Student: The target is low molecular weight phosphotyrosine protein phosphatase from Hydroidolina: MVEKSVLFVCLGNICRSTMAEAVFRHIISTRSDLQCWKVDSCGTSYYNNGNDPDYRTLDTLRMHGINSYTHKARQISKLDFDRFKWIFVMDSSNYKTVKSLLPKSSNNNLFLLRFYDPDKEEVNPSIIDPYDNGRDCFELCYQQCLKSINNFLAKEFN

The starting binder is: MSAEERAELEEQLEYYQNSLERLERMEKELREALKAGEMDEDDFEDFLAYMRRVANKIEQLEEALAQ

A model of the two together, with the target as the first chain:
């Protein structure tokens, strides 16, 4: 399993984890020192399997110049723990689910993504779930992903 | 409502209608699993709750398009 490998996980794999994946792919595409990353996203549920990201996720990404992101929703599997060194979950519920699936001998780095947010204000910070909310909530989700990912890369891969 | 705004809402509606259609097919399979004792009743209720969220989103989009 390579050090430059990251998996983003939320419940449905159409809003939060796809936002995070797209932002990460965009950032590394502009940095020659960050080449050769394995990047993916998945969900804790199978409810959206095969679906494209939520159109509001894609709209938010497009407003920030990210126009080429595509993904098909999928559920996390045991193979993901062999393939991804860094596993970022969006909230405490995602964390509990993924933690329960980890092999006992696992050496994956499992964290809340907002753990890396320099502006976090709580012990277990979450990426906001925008699903039942409007455009402002999707924008906040984008900003939280952006801040967390930039700080993660600066702290661990600078 | 502008033509652009209407088109965006129509795309969202189609997205969620297709999602609900797929969930309805999954529901049939999951009911068989439940009858066979292969699925936990609480997990099935969680699935139904998610279907209701999708149906509610469709209703909201339909109401917005009717304005």
């Amino acid at each position: 399993m390579v050090e430059k490998s990251v998996l983003f996980v939320c419940l449905g794999n159409i809003c939060r984890s796809t936002m995070a994946e797209a932002v990460f792919r965009h950032i590394i595409s502009t940095r020659s020192d960050l080449q050769c990353w394995k990047v993916d996203s998945c969900g804790t549920s199978y409810y959206n399997n095969g679906n494209d990201p939520d159109y509001r996720t894609l709209d938010t990404l497009r407003m920030h110049g990210i126009n080429s992101y595509t993904h098909k929703a999928r559920q996390i599997s045991k193979l993901d723990f062999d393939r991804f060194k860094w596993i970022f979950v969006m909230d405490s519920s995602n964390y509990k689910t993924v933690k329960s699936l980890l092999p006992k001998s696992s050496n994956n780095n499992l964290f809340l993504l907002r753990f890396y947010d320099p502006d976090k204000e709580e012990v277990n910070p979450s990426i906001i779930d925008p699903y039942d909310n409007g455009r402002d909530c999707f924008e906040l989700c984008y900003q939280q992903c952006l801040k967390s990912i930039n700080n993660f890369l600066a702290k661990e891969f600078n | 409502m502008s033509a652009e705004e209407r088109a965006e809402l129509e795309e969202q509606l189609e997205y969620y209608q297709n999602s609900l259609e797929r969930l309805e097919r999954m529901e049939k399979e999951l009911r068989e699993a439940l009858k066979a004792g292969e699925m936990d009743e609480d997990d099935f209720e969680d699935f139904l709750a998610y279907m209701r969220r999708v149906a509610n989103k469709i209703e909201q989009l339909e109401e917005a398009l009717a304005q």

Tutor: All structures and binding effects here are computational predictions, with no experimental measurements behind them.

Student: Binder Leu30 rests against target Tyr46. How does L30V change predicted affinity?

Tutor: It probably leaves it about unchanged. Valine still reaches Tyr46, so a smaller hydrophobic group seems sufficient. The starting design remains the parent.

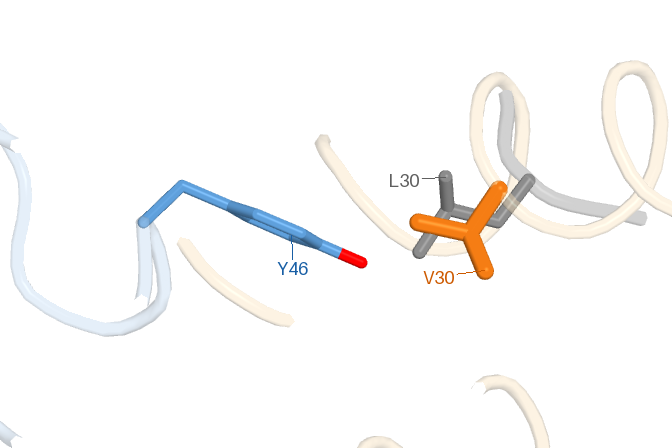
L30V beside target Tyr46, with the old side chain gray, the new one orange and target residues blue. Throughout, dashed lines are the polar contacts of just the one model drawn; the text counts only contacts that most of the models share.

Student: Binder Tyr15 lies along target Asp52, Pro53 and Asp54, hydrogen-bonding to Asp52's backbone. Binder Arg22 bonds to target Asn51 and the backbones of Tyr47 and Asn49. Say we engineer in Y15M and R22F: predicted gain, loss or no real change?

Tutor: A large loss, with no reliable binding pose. Neither new side chain can replace those hydrogen bonds, which may be why, though we can't separate the two changes.

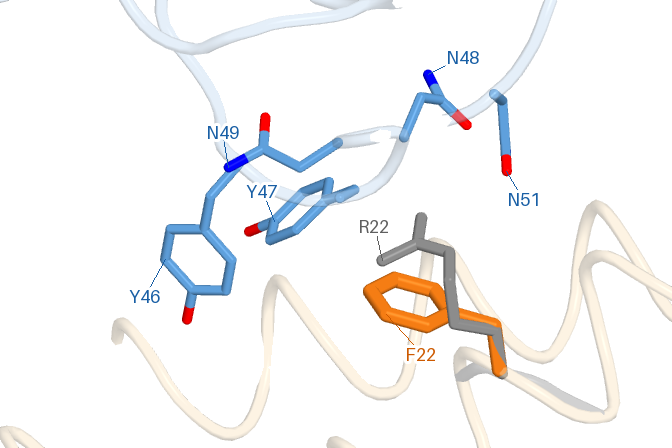
R22F overlaid on the parent's pose, near target Tyr47, Asn49 and Asn51.

Student: Tyr50, on the binder's second helix, contacts target Tyr47 and hydrogen-bonds to Asn48. Is Y50S likely to harm binding?

Tutor: Yes, it is predicted to be very harmful, and the variant finds no convincing placement. Serine keeps a hydroxyl but presumably lacks the reach and packing surface the ring provides.

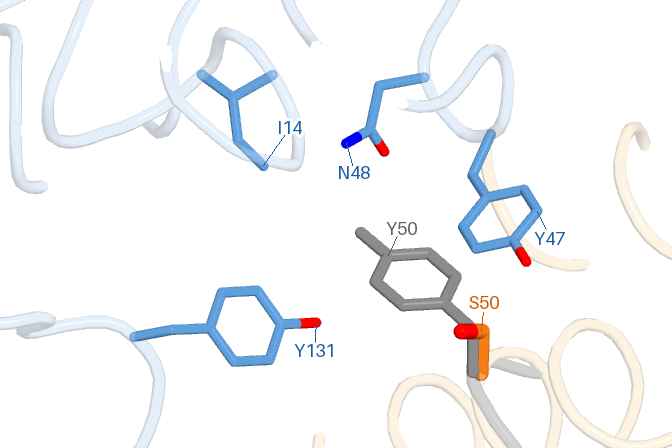
Y50S overlaid on the parent's pose, near target Tyr47 and Asn48.

Student: Binder Ser19 grazes target Asn48 and Asn51, beside Arg22's hydrogen bonds. Can a variant with S19A and R22I out-bind the parent?

Tutor: No, it is predicted to fall far short, without a settled pose. Position 22 again loses its hydrogen-bond donors, a plausible cause, although S19A may contribute.

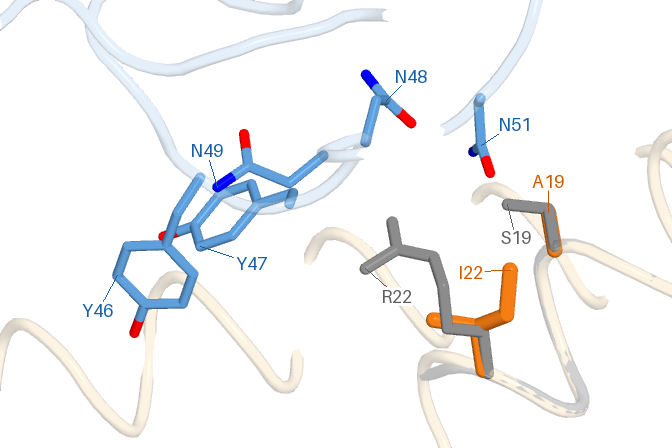
S19A and R22I overlaid on the parent's pose, near target Tyr47, Asn48 and Asn51.

Student: Would you expect Y50K, replacing the tyrosine that meets target Tyr47 and Asn48, to loosen the binder's hold?

Tutor: Yes, the modelled hold loosens greatly, and docking becomes uncertain. Lysine is long and can donate hydrogen bonds, but a flexible, charged chain probably substitutes poorly for a flat ring.

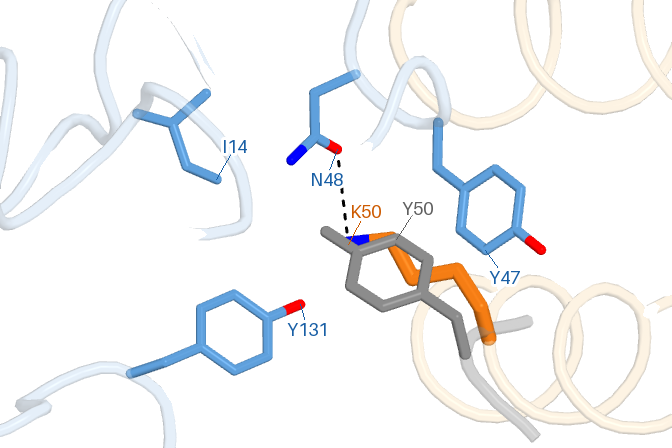
Y50K near target Ile14, Tyr47, Asn48 and Tyr131.

Student: Binder Phe47 and Tyr50 both lean on target Tyr47. How do F47I and Y50I together change predicted affinity?

Tutor: They probably lower it sharply, and no dependable pose emerges. Hydrophobicity alone seems insufficient here. Since other replacements of Tyr50 are so costly alone, we can't tell whether F47I matters.

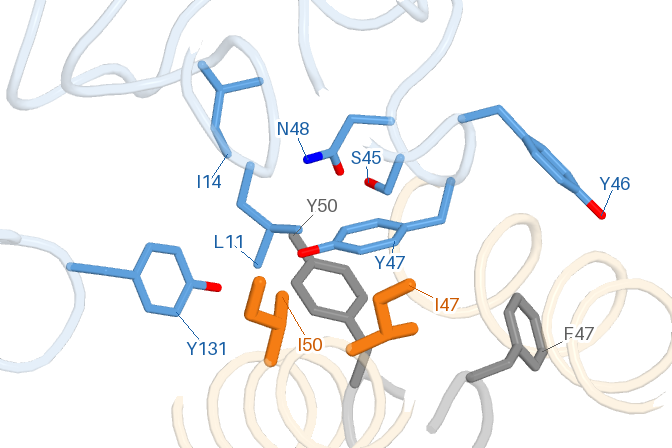
F47I and Y50I near target Tyr46, Tyr47 and Asn48.

Student: Binder Glu11 hydrogen-bonds to target Tyr55, and binder Tyr15 to the backbone of target Asp52. Say we introduce E11Y and Y15F: what is the predicted effect?

Tutor: A large loss, with no trustworthy pose. Phenylalanine lacks the bonding hydroxyl, and a ring at position 11 might crowd target Tyr55. Either could be responsible, and we keep the parent.

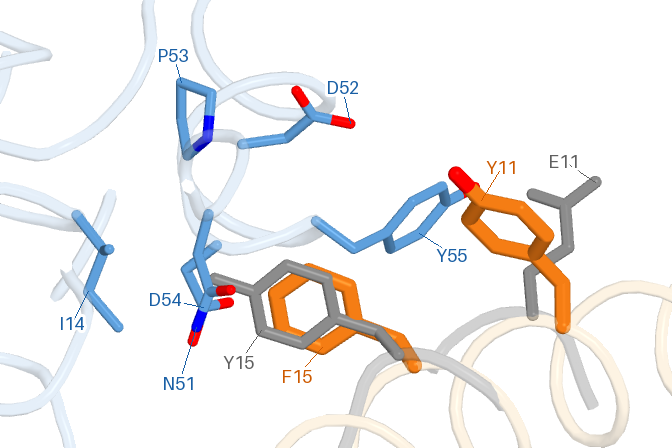
E11Y and Y15F near target Asp52, Pro53, Asp54 and Tyr55.

Student: Binder Tyr16 hydrogen-bonds to target Asp54 and Arg56 and touches Tyr131. Is Y16M likely to be harmful?

Tutor: No, it is predicted to be beneficial, and this variant becomes the parent. Met16 has no steady target contact, but binder Glu8 gains a salt bridge to target Arg135, and binder Arg22 trades its backbone bond with target Asn49 for one with Gly50. Perhaps removing the rigid ring lets the first helix settle better.

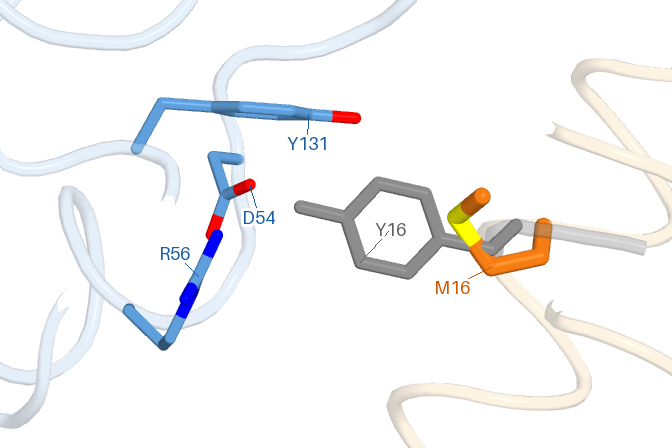
Y16M near target Asp54, Arg56 and Tyr131.

Student: With binder Glu8 now paired to target Arg135, can the E8K variant out-bind the parent?

Tutor: No, it falls short in the prediction, so Glu8 stays. Lys8 only brushes target Tyr55 and Asp59. Reversing the charge removes the salt bridge, which likely explains the decline.

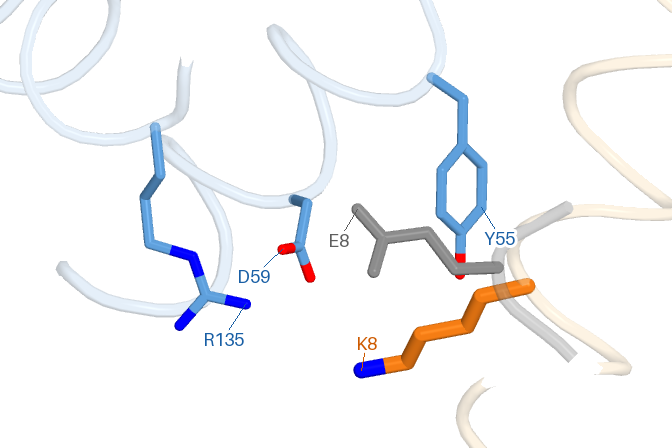
E8K near target Tyr55, Asp59 and Arg135.

Student: Binder Glu11 sits against target Tyr55, close to the similarly charged Asp59, while binder Lys28 has no steady target contact. Would you expect E11R with K28I to loosen the hold?

Tutor: No, the predicted hold tightens, and both changes carry forward. Arg11 keeps the Tyr55 contact and forms a salt bridge with Asp59. Binder Glu8, Gln12 and Tyr15 also gain interactions with Tyr55, while Tyr15 gives up its bond to target Asp52. Ile28 stays out of contact, so turning repulsion into attraction is the likelier explanation, though E11R isn't tested alone.

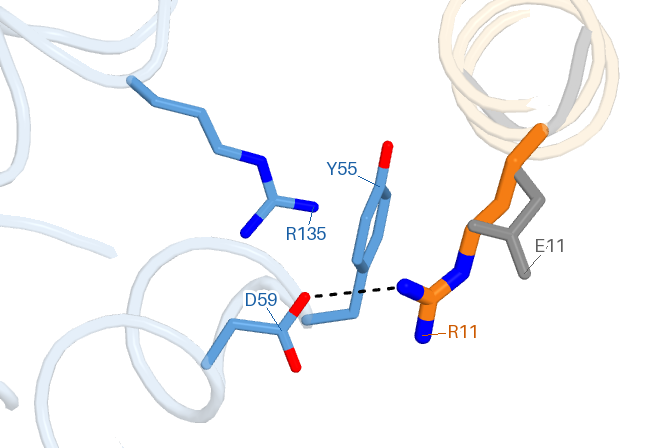
E11R near target Tyr55, Asp59 and Arg135, with the old binder overlaid on the new pose.

Student: Binder Lys35 makes no lasting target contact, and binder Val54 touches target Tyr131. How do K35A and V54P change predicted affinity?

Tutor: They probably raise it, giving us a new parent. Ala35 makes no lasting contact either, and Pro54 still touches Tyr131, so the contacts don't explain the gain. Proline often bends a helix and might reshape this one, but neither change can be credited alone.

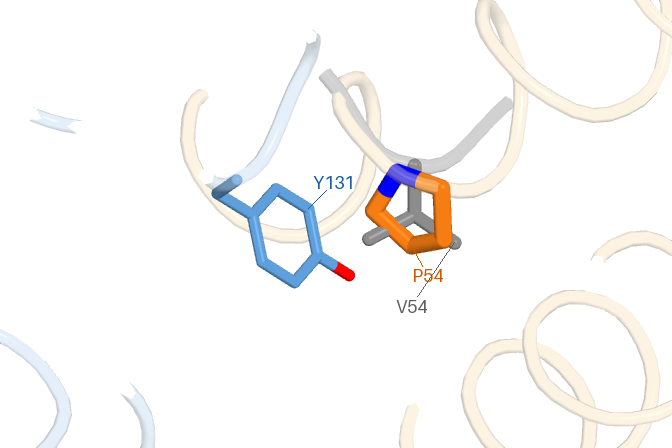
V54P beside target Tyr131.

Student: Binder Glu8 now hydrogen-bonds to target Tyr55. Binder Arg22 bonds to target Asn48 and Tyr47's backbone, and rests on Asn51. Say we make E8D and R22K: predicted gain, loss or neither?

Tutor: No real change, so the parent stays. Asp8 forms a salt bridge with target Arg135, and Lys22 hydrogen-bonds to Asn51. Both keep their charge and find nearby partners, which may be why the pair is tolerated.

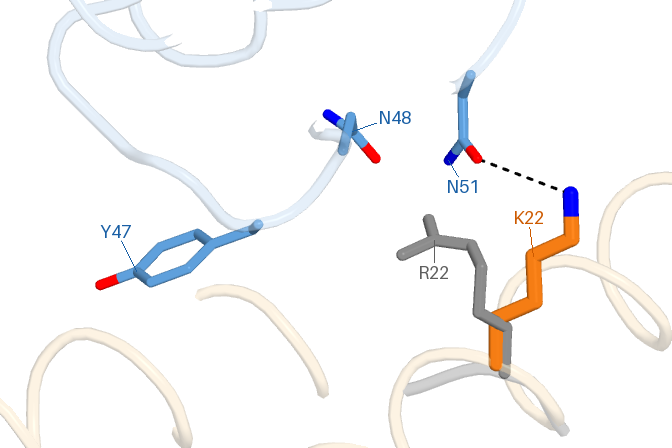
R22K near target Tyr47, Asn48 and Asn51.

Student: Binder Leu23 makes only glancing contact with target Tyr47. Is L23R likely to be harmful?

Tutor: Yes, it is predicted to be very harmful. Arg23 gains a hydrogen bond to target Tyr131, but binder Arg22 loses its bonds to target Tyr47 and Asn48, and binder Phe47 loses its backbone bond to that same tyrosine. The long, charged newcomer seems to disturb a network worth more than it adds.

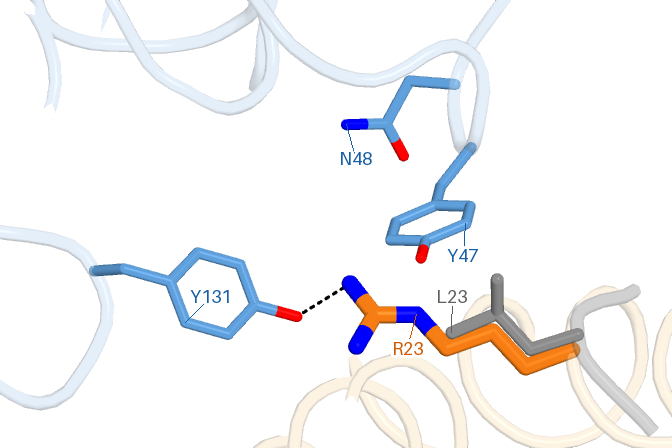
L23R near target Tyr47, Asn48 and Tyr131.

Student: In this parent, binder Tyr15 lies against target Asp54 and Tyr55, and binder Met16 reaches target Tyr131. Can a variant with Y15R and M16A out-bind it?

Tutor: No, it is predicted to fall far short, with no credible pose. Losing a ring and shortening its neighbor probably strips away too much packing, even with an acidic target residue nearby for arginine.

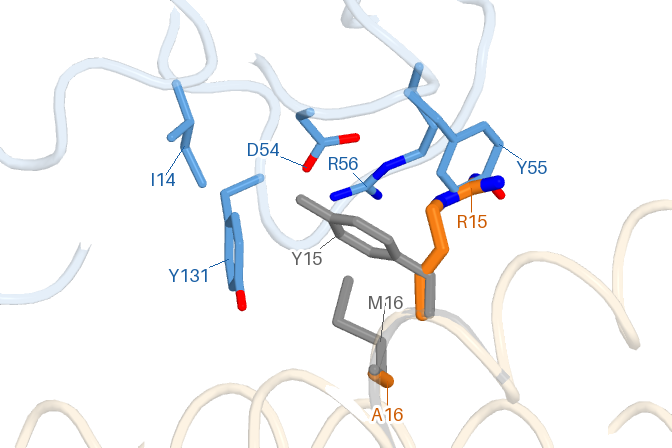
Y15R and M16A overlaid on the parent's pose, near target Asp54, Tyr55 and Tyr131.

Student: Would you expect M16Y, restoring tyrosine where methionine touches target Tyr131, to loosen the hold?

Tutor: Yes, the computed hold loosens, so Met16 stays. Tyr16 bonds to target Asp54 and contacts Tyr55 and Tyr131. However, binder Arg11 loses both target Tyr55 and its salt bridge to Asp59, and binder Tyr15 returns toward target Asp52. The ring seems to favor a poorer seating of the helix, consistent with the Y16M result.

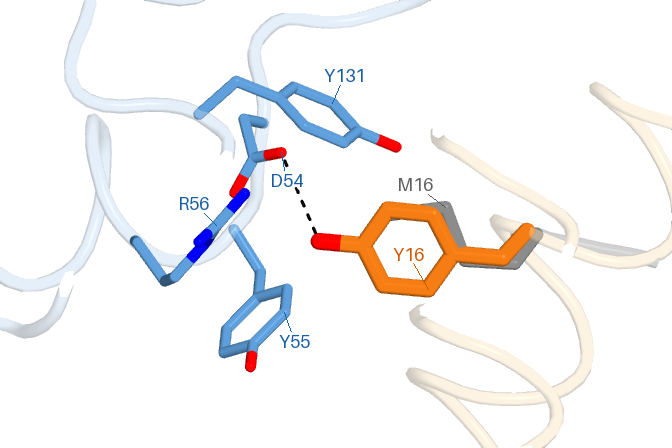
M16Y near target Asp54, Tyr55 and Tyr131, with the old binder overlaid on the new pose.

Student: Binder Gln12 hydrogen-bonds to target Arg56 and, through its backbone, to Tyr55. Binder Lys57 lies against target Asp132 and bonds to its backbone. How do Q12E and K57R change predicted affinity?

Tutor: They probably leave it about unchanged, and neither is kept. Glu12 forms a salt bridge with target Arg56, but Arg57 moves to target Asn133, bringing its positive charge near that same arginine. The effects may cancel.

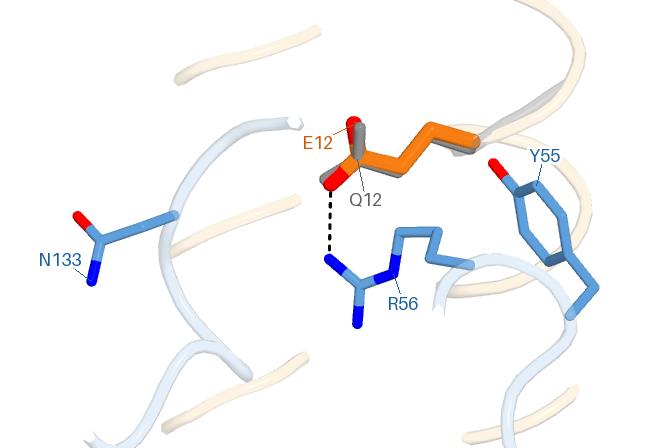
Q12E near target Tyr55, Arg56 and Asn133.

Student: Which design is best overall?

Tutor: The one carrying E11R, Y16M, K28I, K35A and V54P, which is predicted to bind far better than the start, with a confidently modelled interface: MSAEERAELERQLEYMQNSLERLERMEIELREALAAGEMDEDDFEDFLAYMRRPANKIEQLEEALAQ

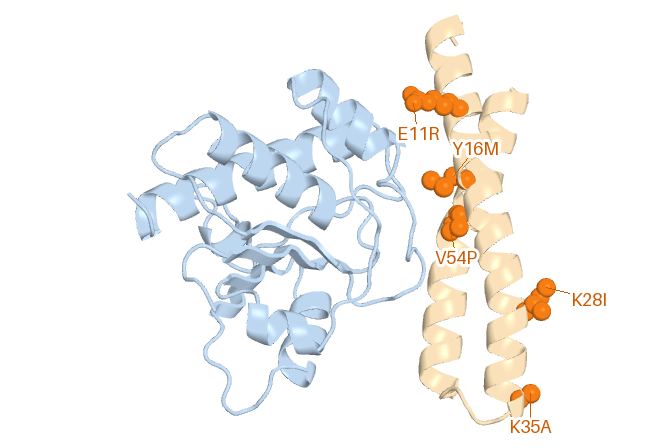
The final complex, with the target pale blue, the binder pale orange and side chains that differ from the start as orange spheres.

Student: What does this target want from a binder?

Tutor: Around target Tyr47 and Asn48, the predictions favor an aromatic, hydrogen-bonding tyrosine at binder position 50, with Phe47 alongside, and a long, positive donor at 22. Position 30 accepts leucine or valine against target Tyr46.

Near target Tyr55, they favor an acidic residue at binder position 8, arginine at 11 facing target Asp59, and tyrosine at 15, though Tyr15 is never changed alone. Target Tyr131 is met by the binder's flexible Met16, along with Pro54 and Arg53. That arginine also pairs with target Asp129 and Asp132, while binder Lys57 bonds to Asp132's backbone.

The predictions argue against replacing binder Tyr50 or putting a hydrophobic residue at 22, and against lysine at 8, tyrosine at 16 or arginine at 23. They favor a new hydrogen bond only if the surrounding interface stays well seated.